The target is a DUF1330 domain-containing protein from Hyphomicrobiales.

Target sequence: MHLVQILLPRADNTGRPFGREDFDRVKEDLASRFDGVTAYLQAPAEGQWQDGEQSSTDEIVIFEVMVDDVDLPDWRKRRAELERRFRQDTVIARYMPMALL

Starting nanobody, numbered sequentially along the chain: QVQLVETGGGSVQAGDSLTLSCAASERDPSISMYGWYRQVPGKEREPVAALIVRNDEPNYADSVEGRFTISRDNAKNTMYLRMSSLKPEDTAVYYCAAKGRYGPGNRYNYWGQGTQVTVSS

The predicted pose of the binder on its target:
Amino acid sequence: MHLVQILLPRADNTGRPFGREDFDRVKEDLASRFDGVTAYLQAPAEGQWQDGEQSSTDEIVIFEVMVDDVDLPDWRKRRAELERRFRQDTVIARYMPMALL
Amino acid sequence: QVQLVETGGGSVQAGDSLTLSCAASERDPSISMYGWYRQVPGKEREPVAALIVRNDEPNYADSVEGRFTISRDNAKNTMYLRMSSLKPEDTAVYYCAAKGRYGPGNRYNYWGQGTQVTVSS
Repeated sequence: MHLVQILLPRADNTGRPFGREDFDRVKEDLASRFDGVTAYLQAPAEGQWQDGEQSSTDEIVIFEVMVDDVDLPDWRKRRAELERRFRQDTVIARYMPMALL
Repeated sequence: QVQLVETGGGSVQAGDSLTLSCAASERDPSISMYGWYRQVPGKEREPVAALIVRNDEPNYADSVEGRFTISRDNAKNTMYLRMSSLKPEDTAVYYCAAKGRYGPGNRYNYWGQGTQVTVSS
């Protein structure tokens, strides 16, 4: 089985923050197709783990999905849509083998 | 390793125009986004403009939209920020930045040393 990760910024490339609704939509879109969707925030270096007061320019929201097989054409389409929606040069979408204990 | 060098900073009066240049030391085909940032002493560095390399798609901070233009000349490995209708609040050190395609979000890999822009009333 595989873990798929999608990395999205909390702000666009000129610092305008995305709202919770933008990330809720991503979660809902993934949950409509897959089980076990999780999302978490990856903040920059230690000392920047502050409630809502951190610069959103460097913060990344990570969505994780566990799948048996990776449908590459489907994920490439999803990545391309997210690049447009989040005004990104590239969206990091990657997968790695995994096993549940 | 790509090095970025800004030029074109200086002192001007409100209403004037100024163009900043950012020369890259070498072509790097992995660069996927360029940015201009500015910093006022005592404040955090803030984004001003960004350019997605794939389609030359520009974006601007609200404070500069309609006055500033980001562009690039691929043959010269140079990015530009044309600033018009300058205001005293545009006074800052301006930094150019570049991001490779493996960098997540808005985390830039390469930064210039900065160039001072001063706008007098």

Every structure here, and every gain, loss or lack of change, is computed rather than measured.

## Candidate 1

G103M + N106K is predicted to be damaging. In the binder's CDR3, N106 hydrogen bonds to the backbone of target A11 and D12 and rests against N13. Lysine gives that up and only grazes target T57 and D58, while binder N59 loses its bonds to D12 and T14. Methionine, like the glycine it replaces, merely brushes target I92, so position 106 is the likelier cause. The starting nanobody remains the working design.

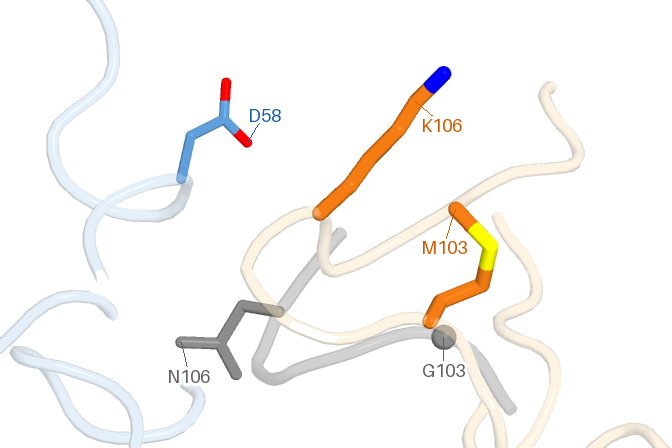
N106K and G103M near target D58, with the old binder laid onto the new pose, old side chains gray, new ones orange and target residues blue. The close-ups each come from a single predicted structure, whose polar contacts are dashed; the text goes by what most predictions agree on, which may be fewer bonds.

## Candidate 2

G103V + N106H is predicted to be tolerated, with little net change. Histidine keeps the backbone bonds to target A11 and D12 and adds contact with P9, while valine stays at the fringe of I92. Binder R54 gains a salt bridge to target E83, but binder N59 again loses its bonds to D12 and T14. These shifts may cancel, and neither substitution is kept.

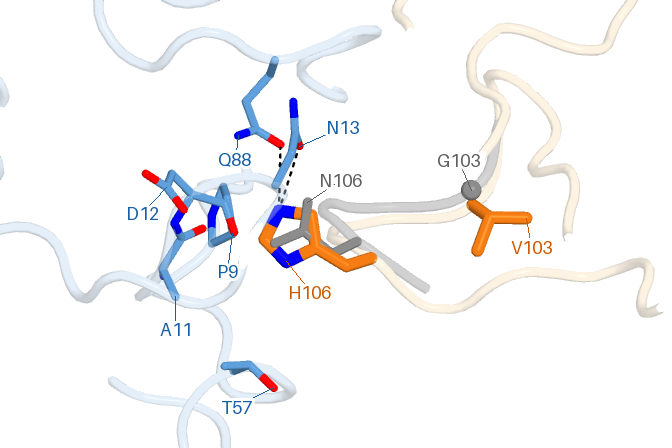
N106H and G103V with target P9, A11, D12, N13, T57 and Q88.

## Candidate 3

With G100E + G103Q, predicted affinity is higher. The contacts don't explain why: E100 has no lasting contact with the target, and Q103 only skims target I92. Replacing glycines might restrict CDR3's flexibility, but that is a guess. The pair becomes part of the working design, in which binder N106 also bonds to the backbone of target T57.

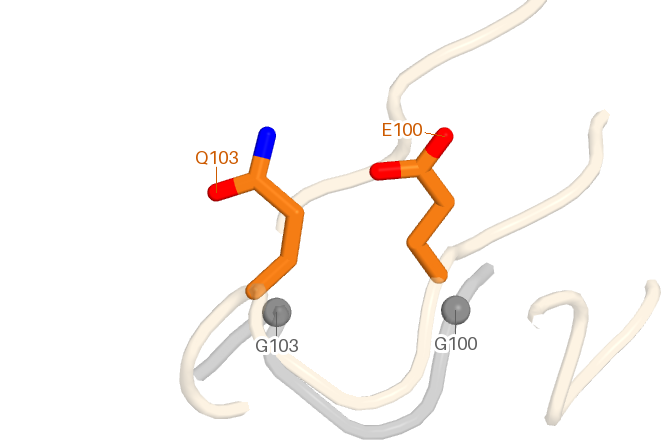
G103Q and G100E, with no target residue close enough to draw.

## Candidate 4

S32K + G105H is expected to hurt badly. The complex can't be modelled reliably, so there are no new contacts to read. Beforehand, S32 in CDR1 hydrogen bonds to target D89, and G105 in CDR3 lies lightly against target P9, I60, Q88 and D89. Either larger side chain could crowd the interface, and both are dropped.

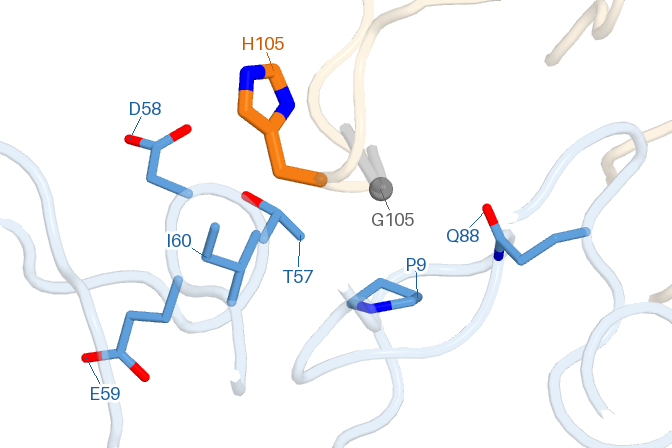
G105H with target P9, T57, D58, E59, I60 and Q88.

## Candidate 5

Predicted affinity is lower for I52H + Y102I, which is discarded. In CDR2, histidine retains isoleucine's contact with target Q88 and D89 and adds a hydrogen bond to N13. Nearby, though, binder M33 leaves D89 and binder R54 loses its bond to the Q88 backbone, so the ring may unsettle its neighbors. CDR3 position 102 stays marginal to target I92.

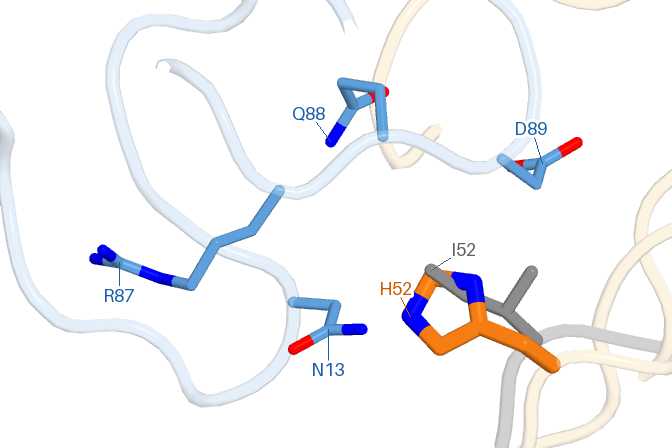
I52H with target N13, R87, Q88 and D89.

## Candidate 6

G105N + N106Y is expected to hurt. Tyrosine abandons the backbone of target A11, D12 and T57 and reaches for that of L7 and I92, while N105 just brushes target I60. New salt bridges form elsewhere, but binder S32 loses its bond to target D89 and binder R54 its bond to Q88. The new contacts apparently don't repay the old, and the working design stands.

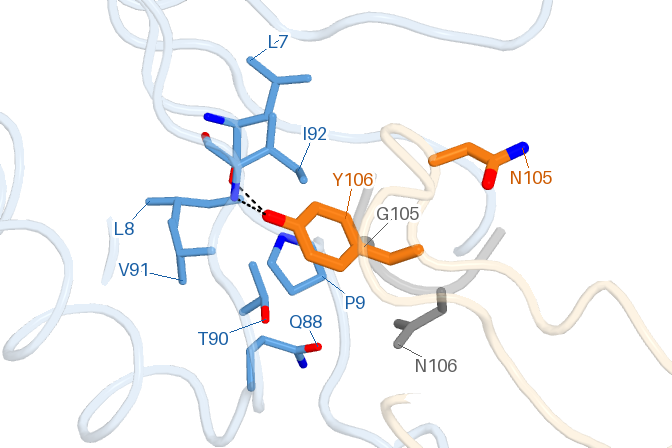
N106Y and G105N with target L7, L8, P9, Q88 and T90 to I92.

## Candidate 7

P29D + P104I leaves predicted affinity about level. Position 29 in CDR1 makes no consistent target contact either way. In CDR3, isoleucine keeps proline's contact with target I60 and extends to L7. An aliphatic side chain suits these hydrophobic strand residues, but the pair brings no evident gain and isn't adopted.

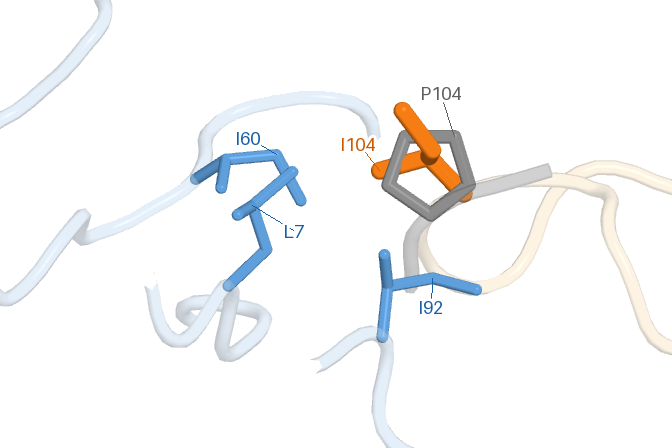
P104I with target L7, I60 and I92.

## Candidate 8

I52N + R54F is predicted to be severely damaging and is rejected. No trustworthy bound arrangement emerges. In the working design, I52 lies against target Q88 and D89 while R54 hydrogen bonds to their backbone. Phenylalanine's side chain can't make those bonds and asparagine offers less nonpolar surface, so CDR2 plausibly loses both holds on this loop.

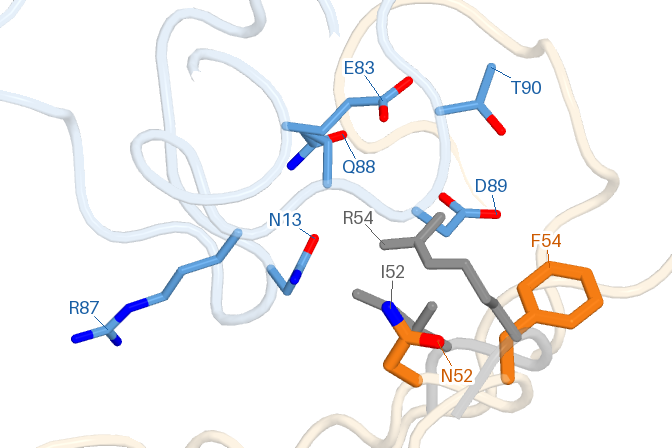
R54F and I52N with target N13, E83 and R87 to T90.

## Candidate 9

For S32G + N106G, predicted affinity is lower. G32 has no hydroxyl to offer target D89. G106 makes a backbone-to-backbone bond with target T57 but loses A11 and D12, and binder E65 gives up its salt bridge to target R16. Removing side chains at both loops probably costs more than new contacts with target R87 return, and the pair is dropped.

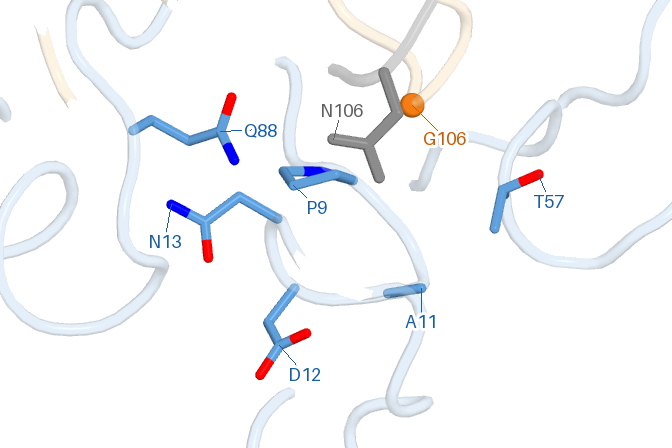
N106G with target P9, A11, D12, N13, T57 and Q88.

## Candidate 10

S32R + N106H is expected to hurt greatly, even though R32 forms a salt bridge with target D89. H106 makes the same contacts as in candidate 2, where it was tolerated, so suspicion falls on arginine, although the background differs. Binder M33 loses D89 and binder R54 loses the Q88 backbone. Together with candidate 4, this suggests that long basic side chains fit poorly at 32. Nothing is carried forward.

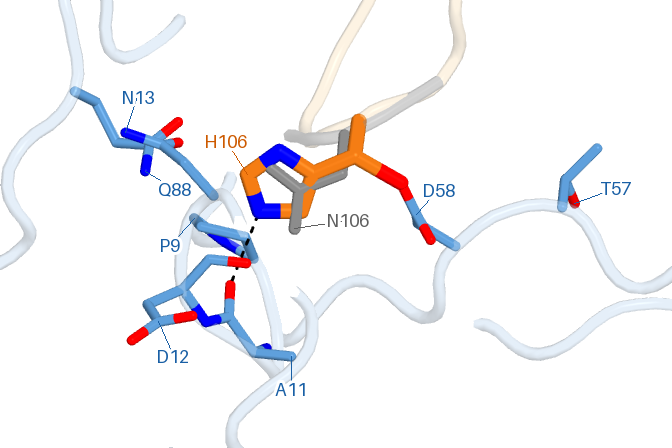
N106H with target P9, A11, D12, N13, T57, D58 and Q88.

## Candidate 11

S32G + I52T is predicted to be damaging. Glycine again forfeits the hydrogen bond to target D89, and the shorter threonine touches D89 but no longer Q88. Binder R54 trades its Q88 bond for links to target E83, D89 and T90. The thinner packing around Q88 and D89 may be the cost, and the working design is unchanged.

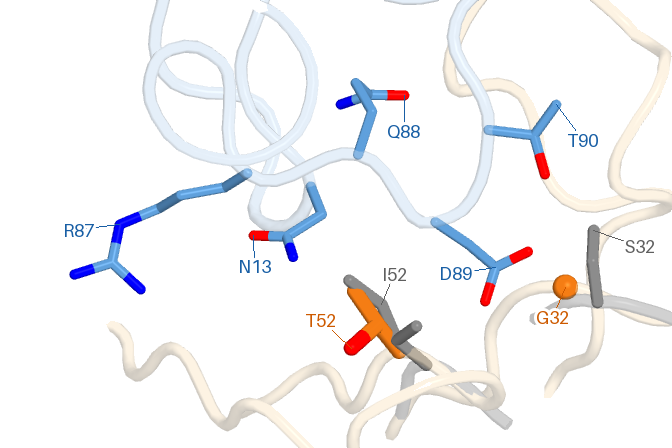
I52T and S32G with target N13 and R87 to T90.

## Candidate 12

Predicted affinity is lower with R54K + P104L, so neither is kept. Lysine bridges to target E83 and still bonds to the D89 backbone, but lets go of Q88, perhaps because it lacks arginine's broad set of donors. Leucine contacts target L7 and I92 in place of I60. Binder S32 and M33 also lose interactions with D89, so preserving the charge at 54 doesn't preserve the network.

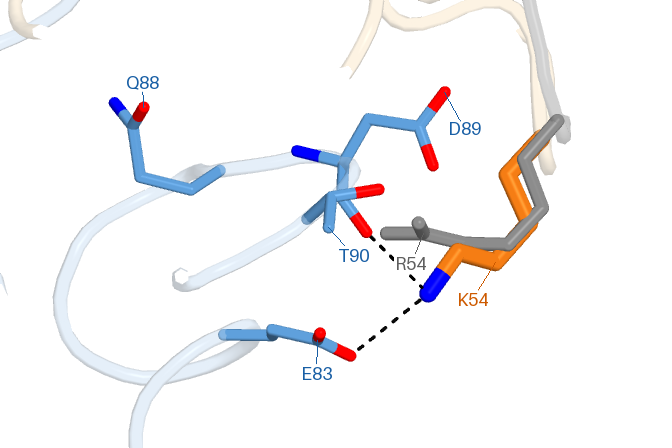
R54K with target E83, Q88, D89 and T90.

## Candidate 13

M33R + N106Q is predicted to be advantageous and joins the working design. In CDR1, methionine simply rests against target N13 and D89. Arginine keeps that packing, adds a salt bridge to D89 and hydrogen bonds to N13 and Q88. Glutamine, slightly longer than asparagine, keeps the A11 and D12 backbone bonds, lets go of T57, touches P9 and also bonds to N13 and Q88.

Both side chains now link the target's two loops, which probably outweighs binder N59 losing target T14. Their separate contributions can't be told apart.

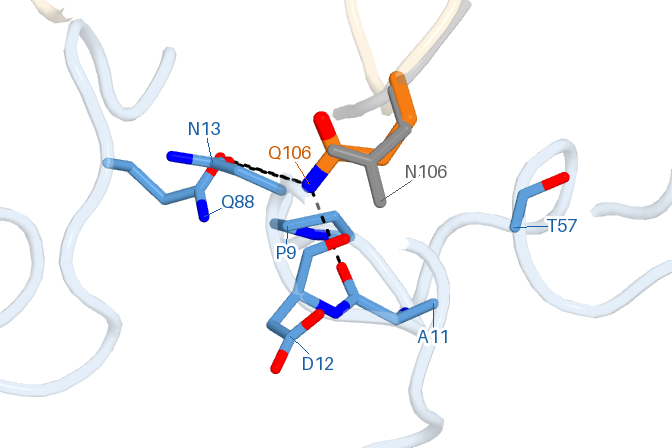
N106Q with target P9, A11, D12, N13, T57 and Q88.

## Candidate 14

S32A + Y102F is predicted to be tolerated, with no clear gain, and isn't adopted. Alanine loses the hydrogen bond to target D89 but still sits against it, while phenylalanine only grazes target T90 and I92. Since both candidates with G32 fare worse, a small side chain here may matter more than the hydroxyl itself.

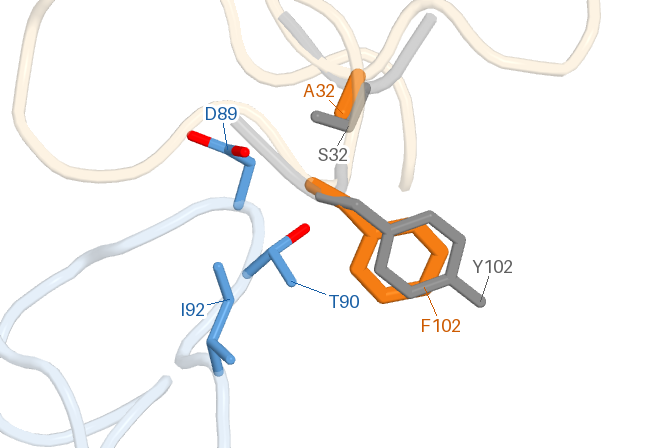
S32A and Y102F with target D89, T90 and I92.

## Candidate 15

I52F + K99R is expected to hurt. Phenylalanine adds target N13 to its contacts with Q88 and D89, but binder R33 stops packing against N13. In CDR3, arginine fails to reproduce K99's salt bridge to target D89, and binder S32 loses that residue too. Extra bulk around this aspartate is a plausible cause, and both substitutions are discarded.

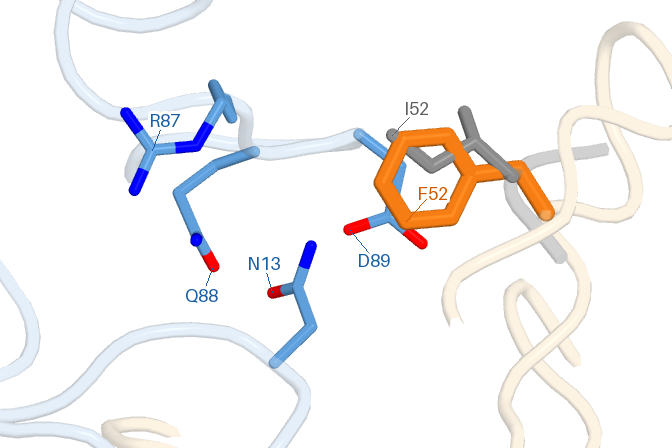
I52F with target N13, R87, Q88 and D89.

## Candidate 16

With I52L + G105D, predicted affinity hardly moves. Leucine touches target D89 but not Q88, and aspartate lies against target D58 despite their like charges. Binder R54 gains contacts with E83 and D89, perhaps offsetting the bonds lost from binder S32 to D89 and from R33 to Q88. The working design stays as it is.

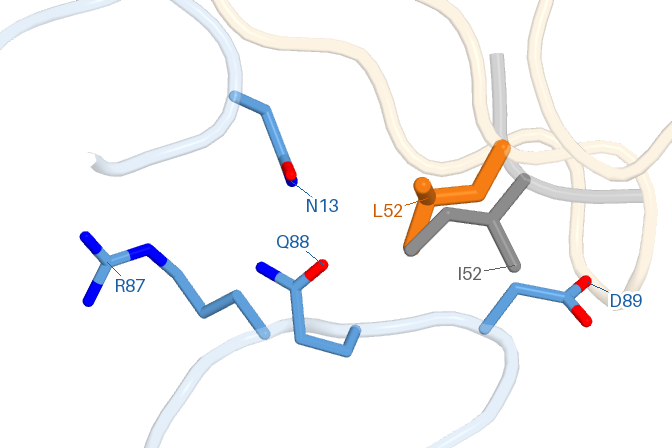
I52L with target N13, R87, Q88 and D89.

## Candidate 17

R33S + Q106L is predicted to be highly damaging and is rejected. Serine scarcely reaches target N13 and loses the D89 salt bridge. Leucine nestles among target P9, A11, D12, N13 and T57, but its side chain can't hydrogen bond. Both positions lose their bonds to N13 and Q88, suggesting that packing alone can't replace this polar network.

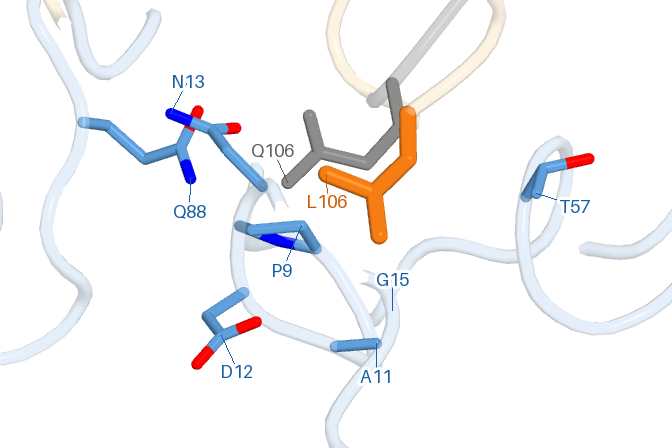
Q106L with target P9, A11, D12, N13, G15, T57 and Q88.

## What the predictions favor

The best design overall is candidate 13, carrying M33R + G100E + G103Q + N106Q. Its predicted affinity is far higher than the starting nanobody's, with moderate confidence in the modelled interface.

Final sequence: QVQLVETGGGSVQAGDSLTLSCAASERDPSISRYGWYRQVPGKEREPVAALIVRNDEPNYADSVEGRFTISRDNAKNTMYLRMSSLKPEDTAVYYCAAKERYQPGQRYNYWGQGTQVTVSS

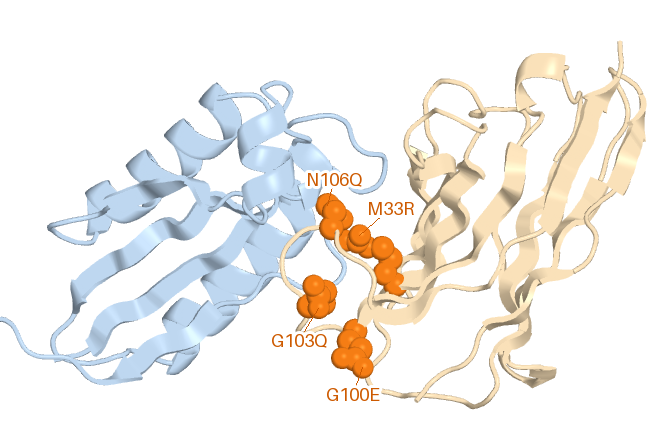
The final complex, with the target pale blue, the binder pale orange and side chains that differ from the start as orange spheres.

The predictions favor a polar network joining two target loops, A11 to R16 and R87 to T90. Target D89 pairs with binder R33 and K99, with a small serine or alanine beside it at 32. Binder Q106 bonds to the A11 and D12 backbone and, like R33, to N13 and Q88. In CDR2, isoleucine or leucine suits position 52, R54 holds the Q88 and D89 backbone, and N59 bonds to N13. At the edges, framework D62 pairs with target R16, and binder P104 meets target I92. E100 and Q103 are favored together, for no reason visible in the contacts.

Because substitutions come in pairs, the cautions are inferences. The predictions disfavor glycine or long basic residues at binder position 32, rings or short polar residues at 52, replacing R54 or K99, and side chains at 106 that give up the A11 and D12 bonds. An added salt bridge is no assurance of higher predicted affinity when neighboring contacts are lost.